# Side-chain chemistry of a minibinder against YafX

A protein surface that mixes hydrocarbon with charge poses a double problem: a binder must cover the nonpolar groups while leaving the polar ones either hydrated or paired. The site considered here, on the uncharacterized Escherichia coli protein YafX, is such a surface, with leucine, isoleucine, proline and aromatic residues set among acids and arginines. All structures and binding effects described are computed, not measured.

Target sequence: MTTQTQHDLAPANQPEFELTVTPVPDEQRIDFWPQYFGAIPQWLLLEPHIFAWMDRFCEGYSGGIWSFYTLSNGGAFMSPEPDNDETWRLFNCLNGNDAQMSAEAAGIAVCLIAYSHHACRTECDAMTAHYYRLREYAMQHPEAHAILRIID

Starting sequence of the 80-residue binder: QSGNFPFGSYIGRYSLTRSEIKKLVGMIADYVRKDKDLSKEVKDYVLSKLESIKTKSIKESTEILIEVNKLIYEDDDANE

Each mutant is built on the running best and compared with it. Residues belong to the binder unless labelled as the target's.

## Glutamate 80 to glutamine

The C-terminal Glu80 forms a salt bridge with target Arg121. The computed verdict on its swap to glutamine is beneficial, and this mutant becomes the running best. Gln80 only grazes the arginine, so the salt bridge appears dispensable, although the contacts do not explain the gain.

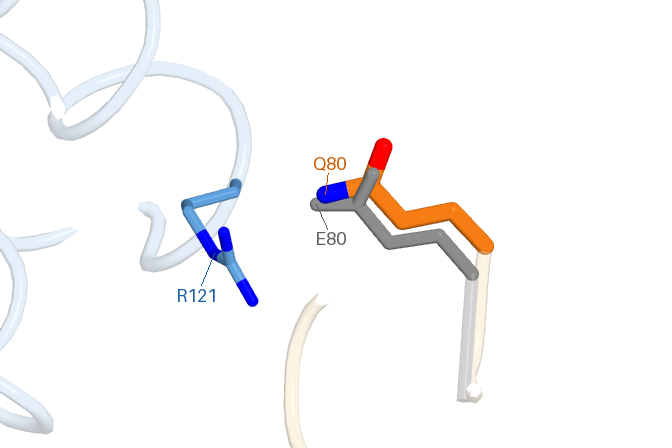
Glutamate 80 to glutamine beside target Arg121, with the old side chain gray, the new one orange and the target residue blue. Each close-up shows one of several predicted models, with close polar atoms joined by dashes; the text follows the consensus of the predictions, so the two can differ.

## Isoleucine 72 to tyrosine and tyrosine 73 to methionine

In helix 3, Ile72 rests on target Leu44, and Tyr73 on target Pro48 and His49. For this double mutant, predicted binding strength shrinks sharply, and neither swap is kept. No reliable bound arrangement emerges. Added bulk at 72 or loss of the ring at 73 could be responsible.

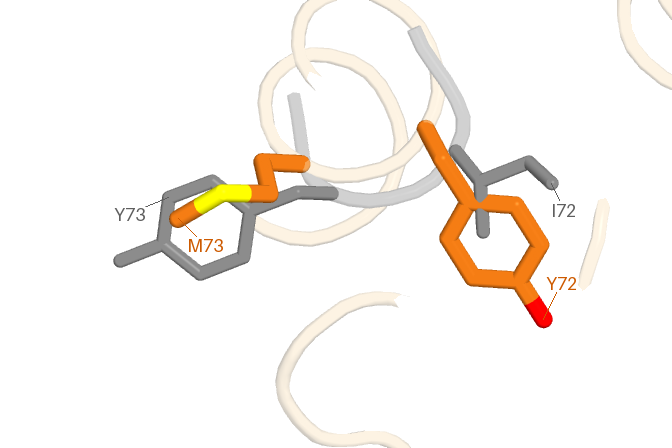
Isoleucine 72 to tyrosine and tyrosine 73 to methionine, with the old binder laid onto the new pose.

## Phenylalanine 7 to leucine and leucine 24 to methionine

Phe7, in the N-terminal loop, hydrogen-bonds through its backbone to target Glu47, while Leu24 in helix 1 meets target Ile30. In sum, the prediction is a neutral change, and the running best stands. Leu7 keeps the backbone bond and touches target Leu44, and Met24 still covers target Ile30, suggesting that both positions accept another hydrophobic side chain.

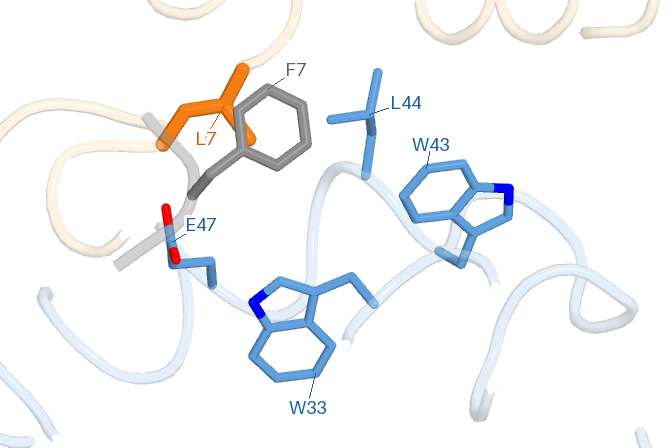
Phenylalanine 7 to leucine among target Trp33, Trp43, Leu44 and Glu47.

## Tyrosine 31 to phenylalanine

Tyr31 in helix 1 lies against target Gln42, Trp43 and Leu44. Were it swapped to phenylalanine, binding would be expected to suffer, so tyrosine stays. Phe31 loses contact with target Trp43, and Ile72 leaves target Leu44. The hydroxyl may help seat the ring across this partly polar patch.

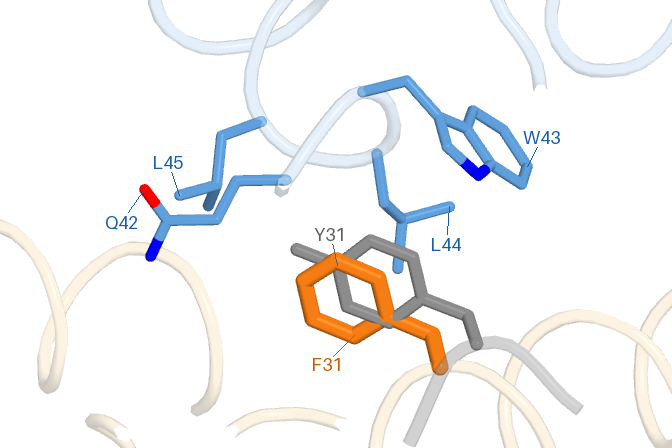
Tyrosine 31 to phenylalanine with target Gln42, Trp43, Leu44 and Leu45.

## Glutamine 1 to asparagine

The N-terminal Gln1 has no steady partner. For the asparagine mutant, modelled binding strength persists, and the swap is not kept. Asn1 bonds to the backbone of target Ser62 and touches target Gly63, while Gly3 and Asn4 also gain hydrogen bonds. Such bonds on a flexible tail may only repay the cost of ordering it.

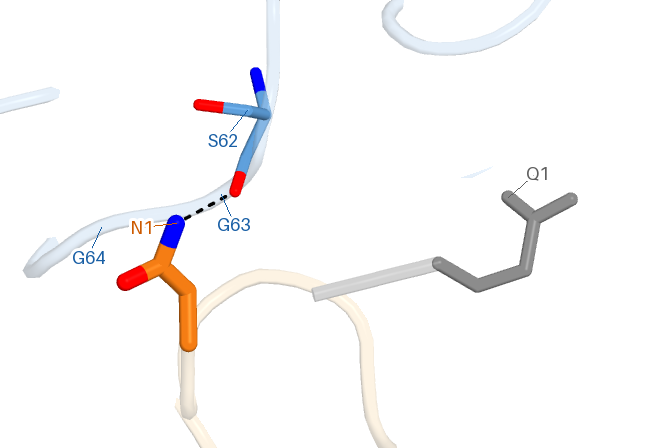
Glutamine 1 to asparagine near target Ser62, Gly63 and Gly64, with the old binder laid onto the new pose.

## Proline 6 to asparagine

Pro6, in the N-terminal loop, only brushes target Glu47. The computed verdict on asparagine here is detrimental, and proline remains. Asn6 meets target Leu44 and Pro48 and bonds to the leucine's backbone, but Ile72 leaves that leucine and Arg13 loses its salt bridge to target Glu81. Proline's rigidity probably matters more than an added hydrogen bond.

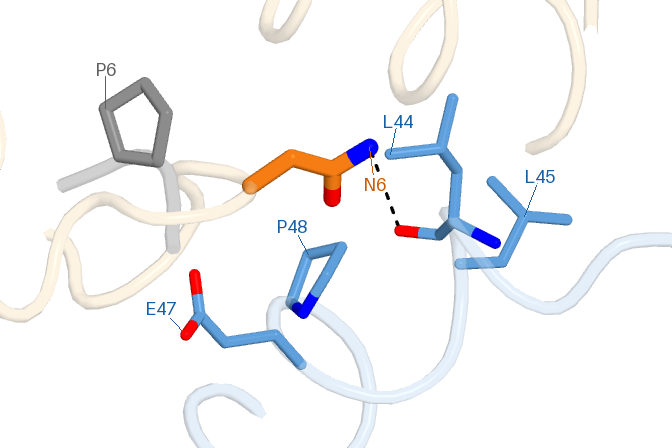
Proline 6 to asparagine with target Leu44, Leu45, Glu47 and Pro48.

## Aspartate 37 to glutamine

Asp37, in the loop after helix 1, hydrogen-bonds to target Gln42. The swap to glutamine amounts to a neutral change in predicted binding and is set aside. Gln37 leans on the same residue without the bond, which therefore seems to contribute little.

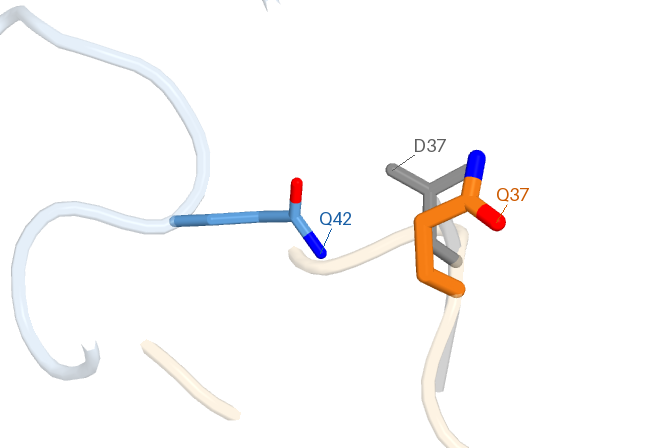
Aspartate 37 to glutamine beside target Gln42.

## Phenylalanine 5 to lysine and isoleucine 72 to tryptophan

The loop residue Phe5 skims target Glu47 and Phe51, and Ile72 contacts target Leu44. If both were swapped, binding would be severely compromised according to the prediction, so the running best stands. The binder can no longer be placed with confidence. A large ring at 72 is again suspect, but the lysine's effect cannot be separated from it.

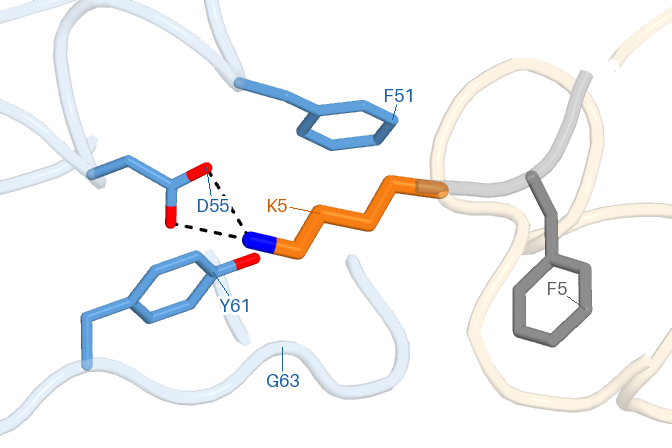
Phenylalanine 5 to lysine with target Phe51, Asp55, Tyr61 and Gly63.

## Glutamate 20 to aspartate and methionine 27 to tyrosine

Along helix 1, Glu20 touches target Ile30 and Met27 touches target Pro34. The pair is computed to be beneficial, and both swaps enter the running best. Asp20 keeps the old contact, while Tyr27 spans target Asp31 and Pro34 and hydrogen-bonds to the aspartate. Phe7 also gains target Pro34 and Trp43. Tyrosine plausibly suits a proline flanked by an acid, though neither swap is tested alone.

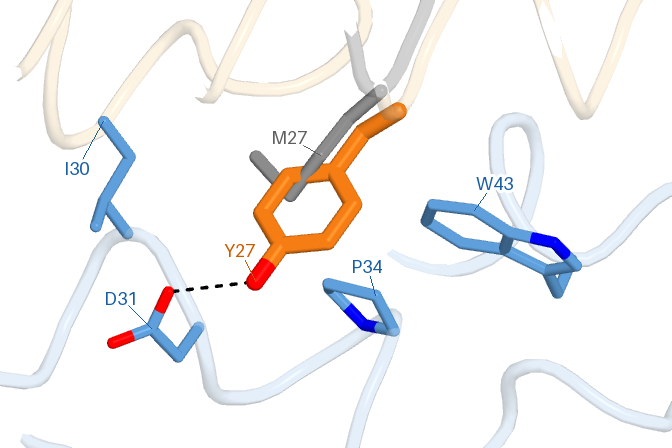
Methionine 27 to tyrosine with target Ile30, Asp31, Pro34 and Trp43.

## Serine 2 to leucine and aspartate 37 to threonine

Near the N-terminus, Ser2 scarcely reaches target Gly63, while Asp37 both touches and bonds to target Gln42. For this mutant, predicted binding strength holds steady, and the pair is not adopted. Leu2 remains peripheral, and Thr37 reproduces the aspartate's contacts. Phe7 loses its packing, perhaps offset by new contacts from Gln1, Phe5 and Gly8.

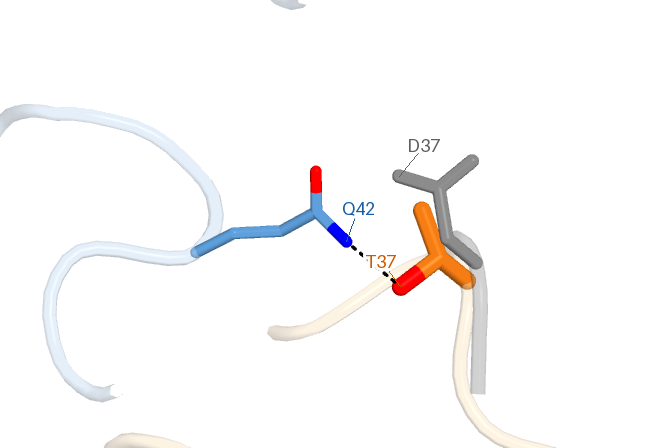
Aspartate 37 to threonine in the double mutant, beside target Gln42.

## Aspartate 37 to threonine

Here Asp37, the partner of target Gln42, is swapped alone. The modelled result is, in short, neutral, leaving the running best unchanged. Thr37 preserves both the hydrogen bond and the packing, so the target's amide apparently needs no charged partner.

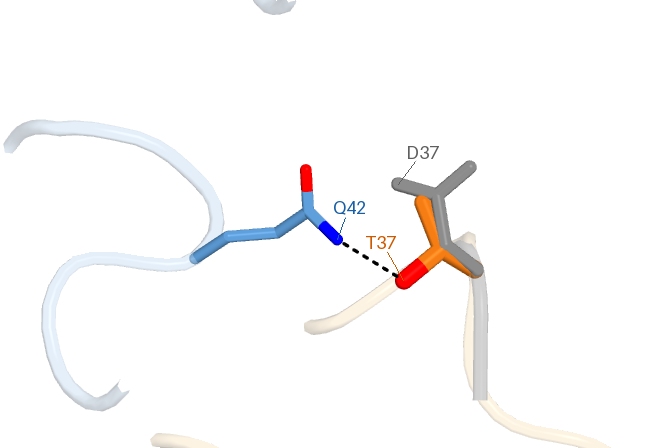
Aspartate 37 to threonine alone, beside target Gln42.

## Aspartate 37 to threonine and aspartate 76 to glutamate

Asp37 faces target Gln42, while Asp76 in helix 3 touches target Leu45, bonds to target His49 and forms a salt bridge with target Arg121. With both swaps made, binding would be expected to improve, and both are carried forward.

Thr37 keeps its partner. Glu76 reaches across target Gln42 and Leu45, exchanging the salt bridge for a backbone hydrogen bond to the arginine. Asp77 takes over target His49, and Tyr73 gains target Leu45. Since threonine alone is neutral, the longer glutamate probably supplies the gain.

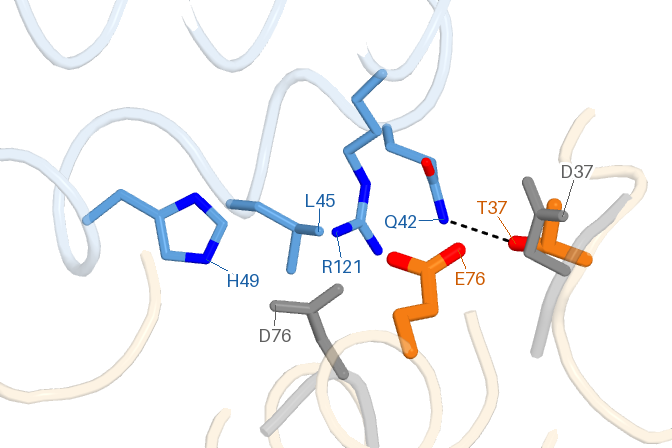
Aspartate 76 to glutamate and aspartate 37 to threonine with target Gln42, Leu45, His49 and Arg121.

## Glycine 3 to tyrosine and tyrosine 31 to threonine

The loop residue Gly3 grazes target Phe51, and Tyr31 covers target Gln42, Trp43 and Leu44. The computed verdict is detrimental, and both swaps are dropped. Tyr3 settles against target Phe51. Thr31 bonds to target Trp43 and retains target Leu44 but no longer reaches target Gln42. Loss of tyrosine's reach is a plausible cause, although Tyr3 may contribute.

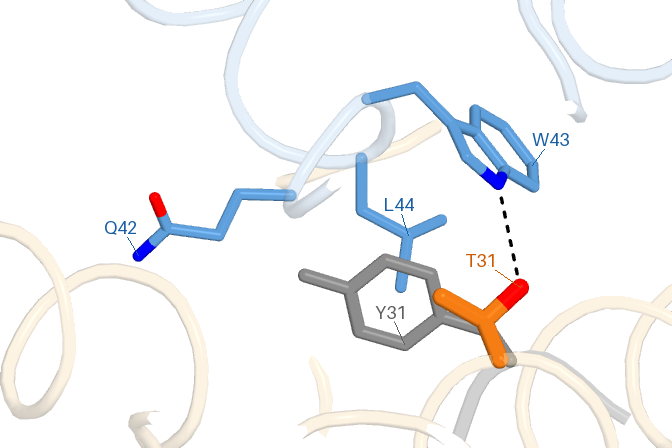
Tyrosine 31 to threonine with target Gln42, Trp43 and Leu44.

## Glycine 3 to alanine and glycine 8 to serine

Gly3 lies at the edge of target Phe51, and Gly8, in the same loop, bonds through its backbone to target Glu47. Predicted binding strength persists in this mutant, and the glycines stay. Ala3 contacts the target phenylalanine and Ser8 keeps the backbone bond, suggesting room for small side chains but little reward.

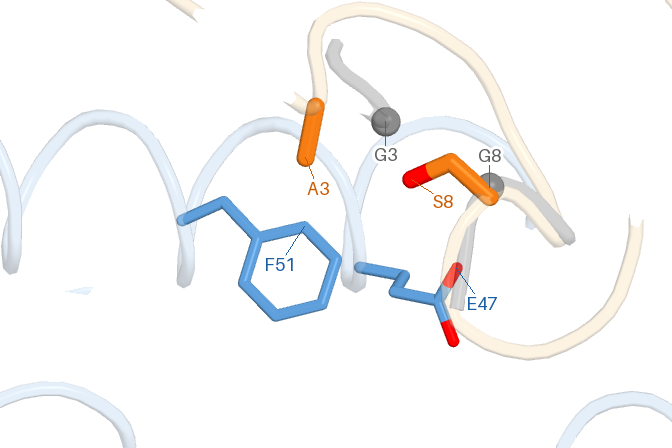
Glycine 8 to serine and glycine 3 to alanine with target Glu47 and Phe51.

## Aspartate 20 to isoleucine and aspartate 77 to methionine

Asp20 touches target Ile30, and Asp77 in helix 3 hydrogen-bonds to target His49. Overall, the computed change is neutral, and neither swap is kept. Ile20 and Met77 lie against the same respective partners. Any hydrophobic gain may be cancelled by lost contacts, including that of Tyr27 with target Ile30.

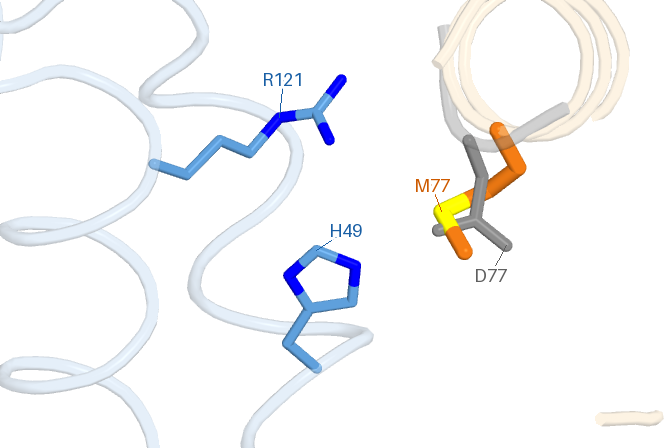
Aspartate 77 to methionine with target His49 and Arg121.

## Isoleucine 72 to phenylalanine

Ile72, which rests on target Leu44, is now swapped alone. With phenylalanine there, binding would be expected to weaken greatly, so isoleucine remains. Phe72 reaches target Leu44 and Leu45, but the binder shifts, and Pro6 loses target Leu44 and Pro48. The ring probably does not fit the original arrangement, consistent with the tyrosine and tryptophan mutants.

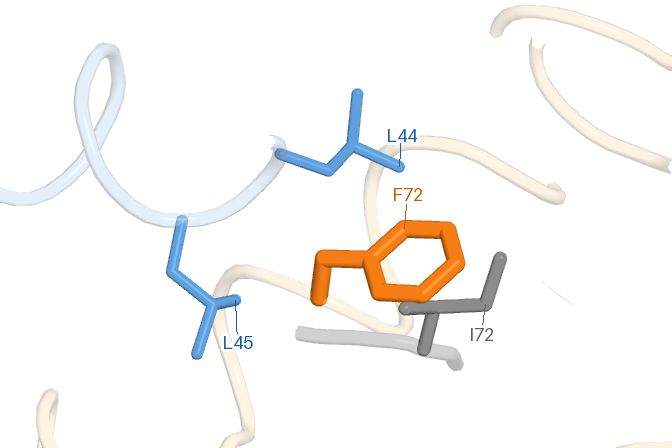
Isoleucine 72 to phenylalanine with target Leu44 and Leu45.

## Asparagine 4 to tyrosine and aspartate 77 to valine

The loop residue Asn4 brushes target Pro48, while Asp77 bonds to target His49. The predicted verdict is inconsequential, and the running best stands. Tyr4 covers target Phe51, Ala52 and Asp55 and bonds to the aspartate, whereas Val77 hardly reaches the histidine and Glu76 loses contacts. Gains and losses may balance.

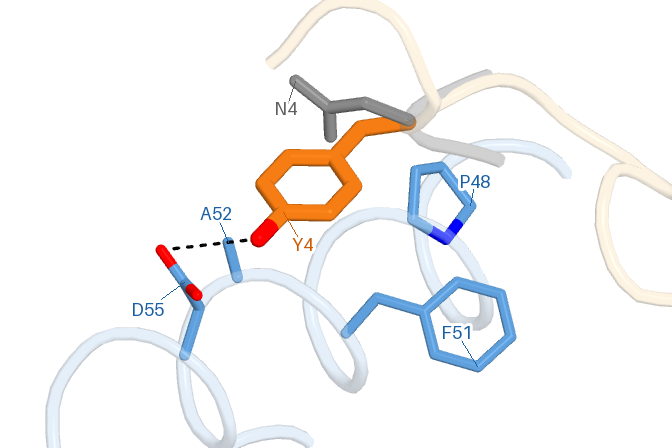
Asparagine 4 to tyrosine with target Pro48, Phe51, Ala52 and Asp55.

## Phenylalanine 7 to glutamine and aspartate 20 to tyrosine

Phe7 now nestles among target Pro34, Trp43 and Leu44, its backbone bonded to target Glu47, and Asp20 touches target Ile30. For this mutant, modelled binding strength falls steeply, and both swaps are rejected. Tyr20 keeps its partner, but Gln7 moves to target Gly64 and Ile65, the binder shifts, and Gly8 loses target Glu47. A polar amide probably cannot anchor the loop as phenylalanine or leucine can, though Tyr20 may share responsibility.

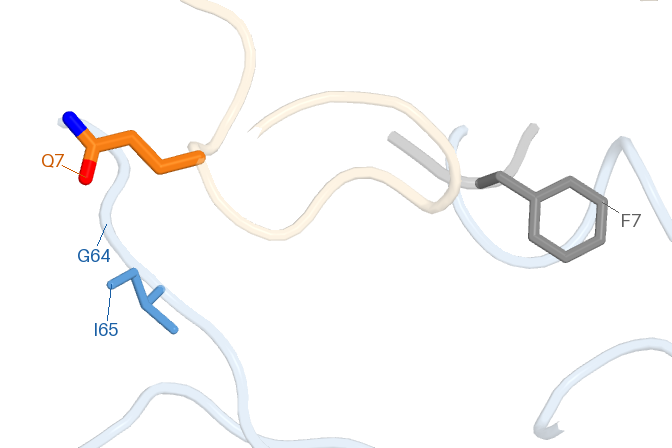
Phenylalanine 7 to glutamine near target Gly64 and Ile65, with the old binder laid onto the new pose.

## The final design and the preferences of the site

The best design overall carries Asp20, Tyr27, Thr37, Glu76 and Gln80. Its interface is modelled with confidence, and its predicted binding is far better than that of the start.

Final sequence: QSGNFPFGSYIGRYSLTRSDIKKLVGYIADYVRKDKTLSKEVKDYVLSKLESIKTKSIKESTEILIEVNKLIYEDEDANQ

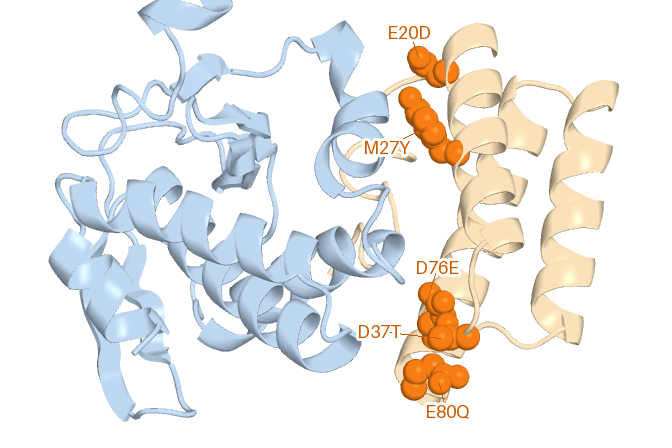
The final complex, with the target pale blue, the binder pale orange and side chains that differ from the start as orange spheres.

The predictions favor a closely fitted hydrophobic center around target Trp43, Leu44 and Pro48. It calls for a rigid proline at binder position 6, a nonpolar side chain at 7, tyrosine's ring and hydroxyl together at 31, and a compact isoleucine at 72. Tyr73 extends this surface, and the backbone of residues 7 to 9 engages target Glu47.

Around that center, they favor side chains that combine packing with polarity: glutamate at 76 across target Gln42 and Leu45 and, on the evidence of a paired swap, tyrosine at 27 over target Asp31 and Pro34. Neutral glutamine is preferred to glutamate at 80, while position 37 and the first few residues appear tolerant. The changes to avoid are an aromatic ring at 72, a trimmed tyrosine at 31, asparagine in place of Pro6 and, probably, a polar side chain at 7.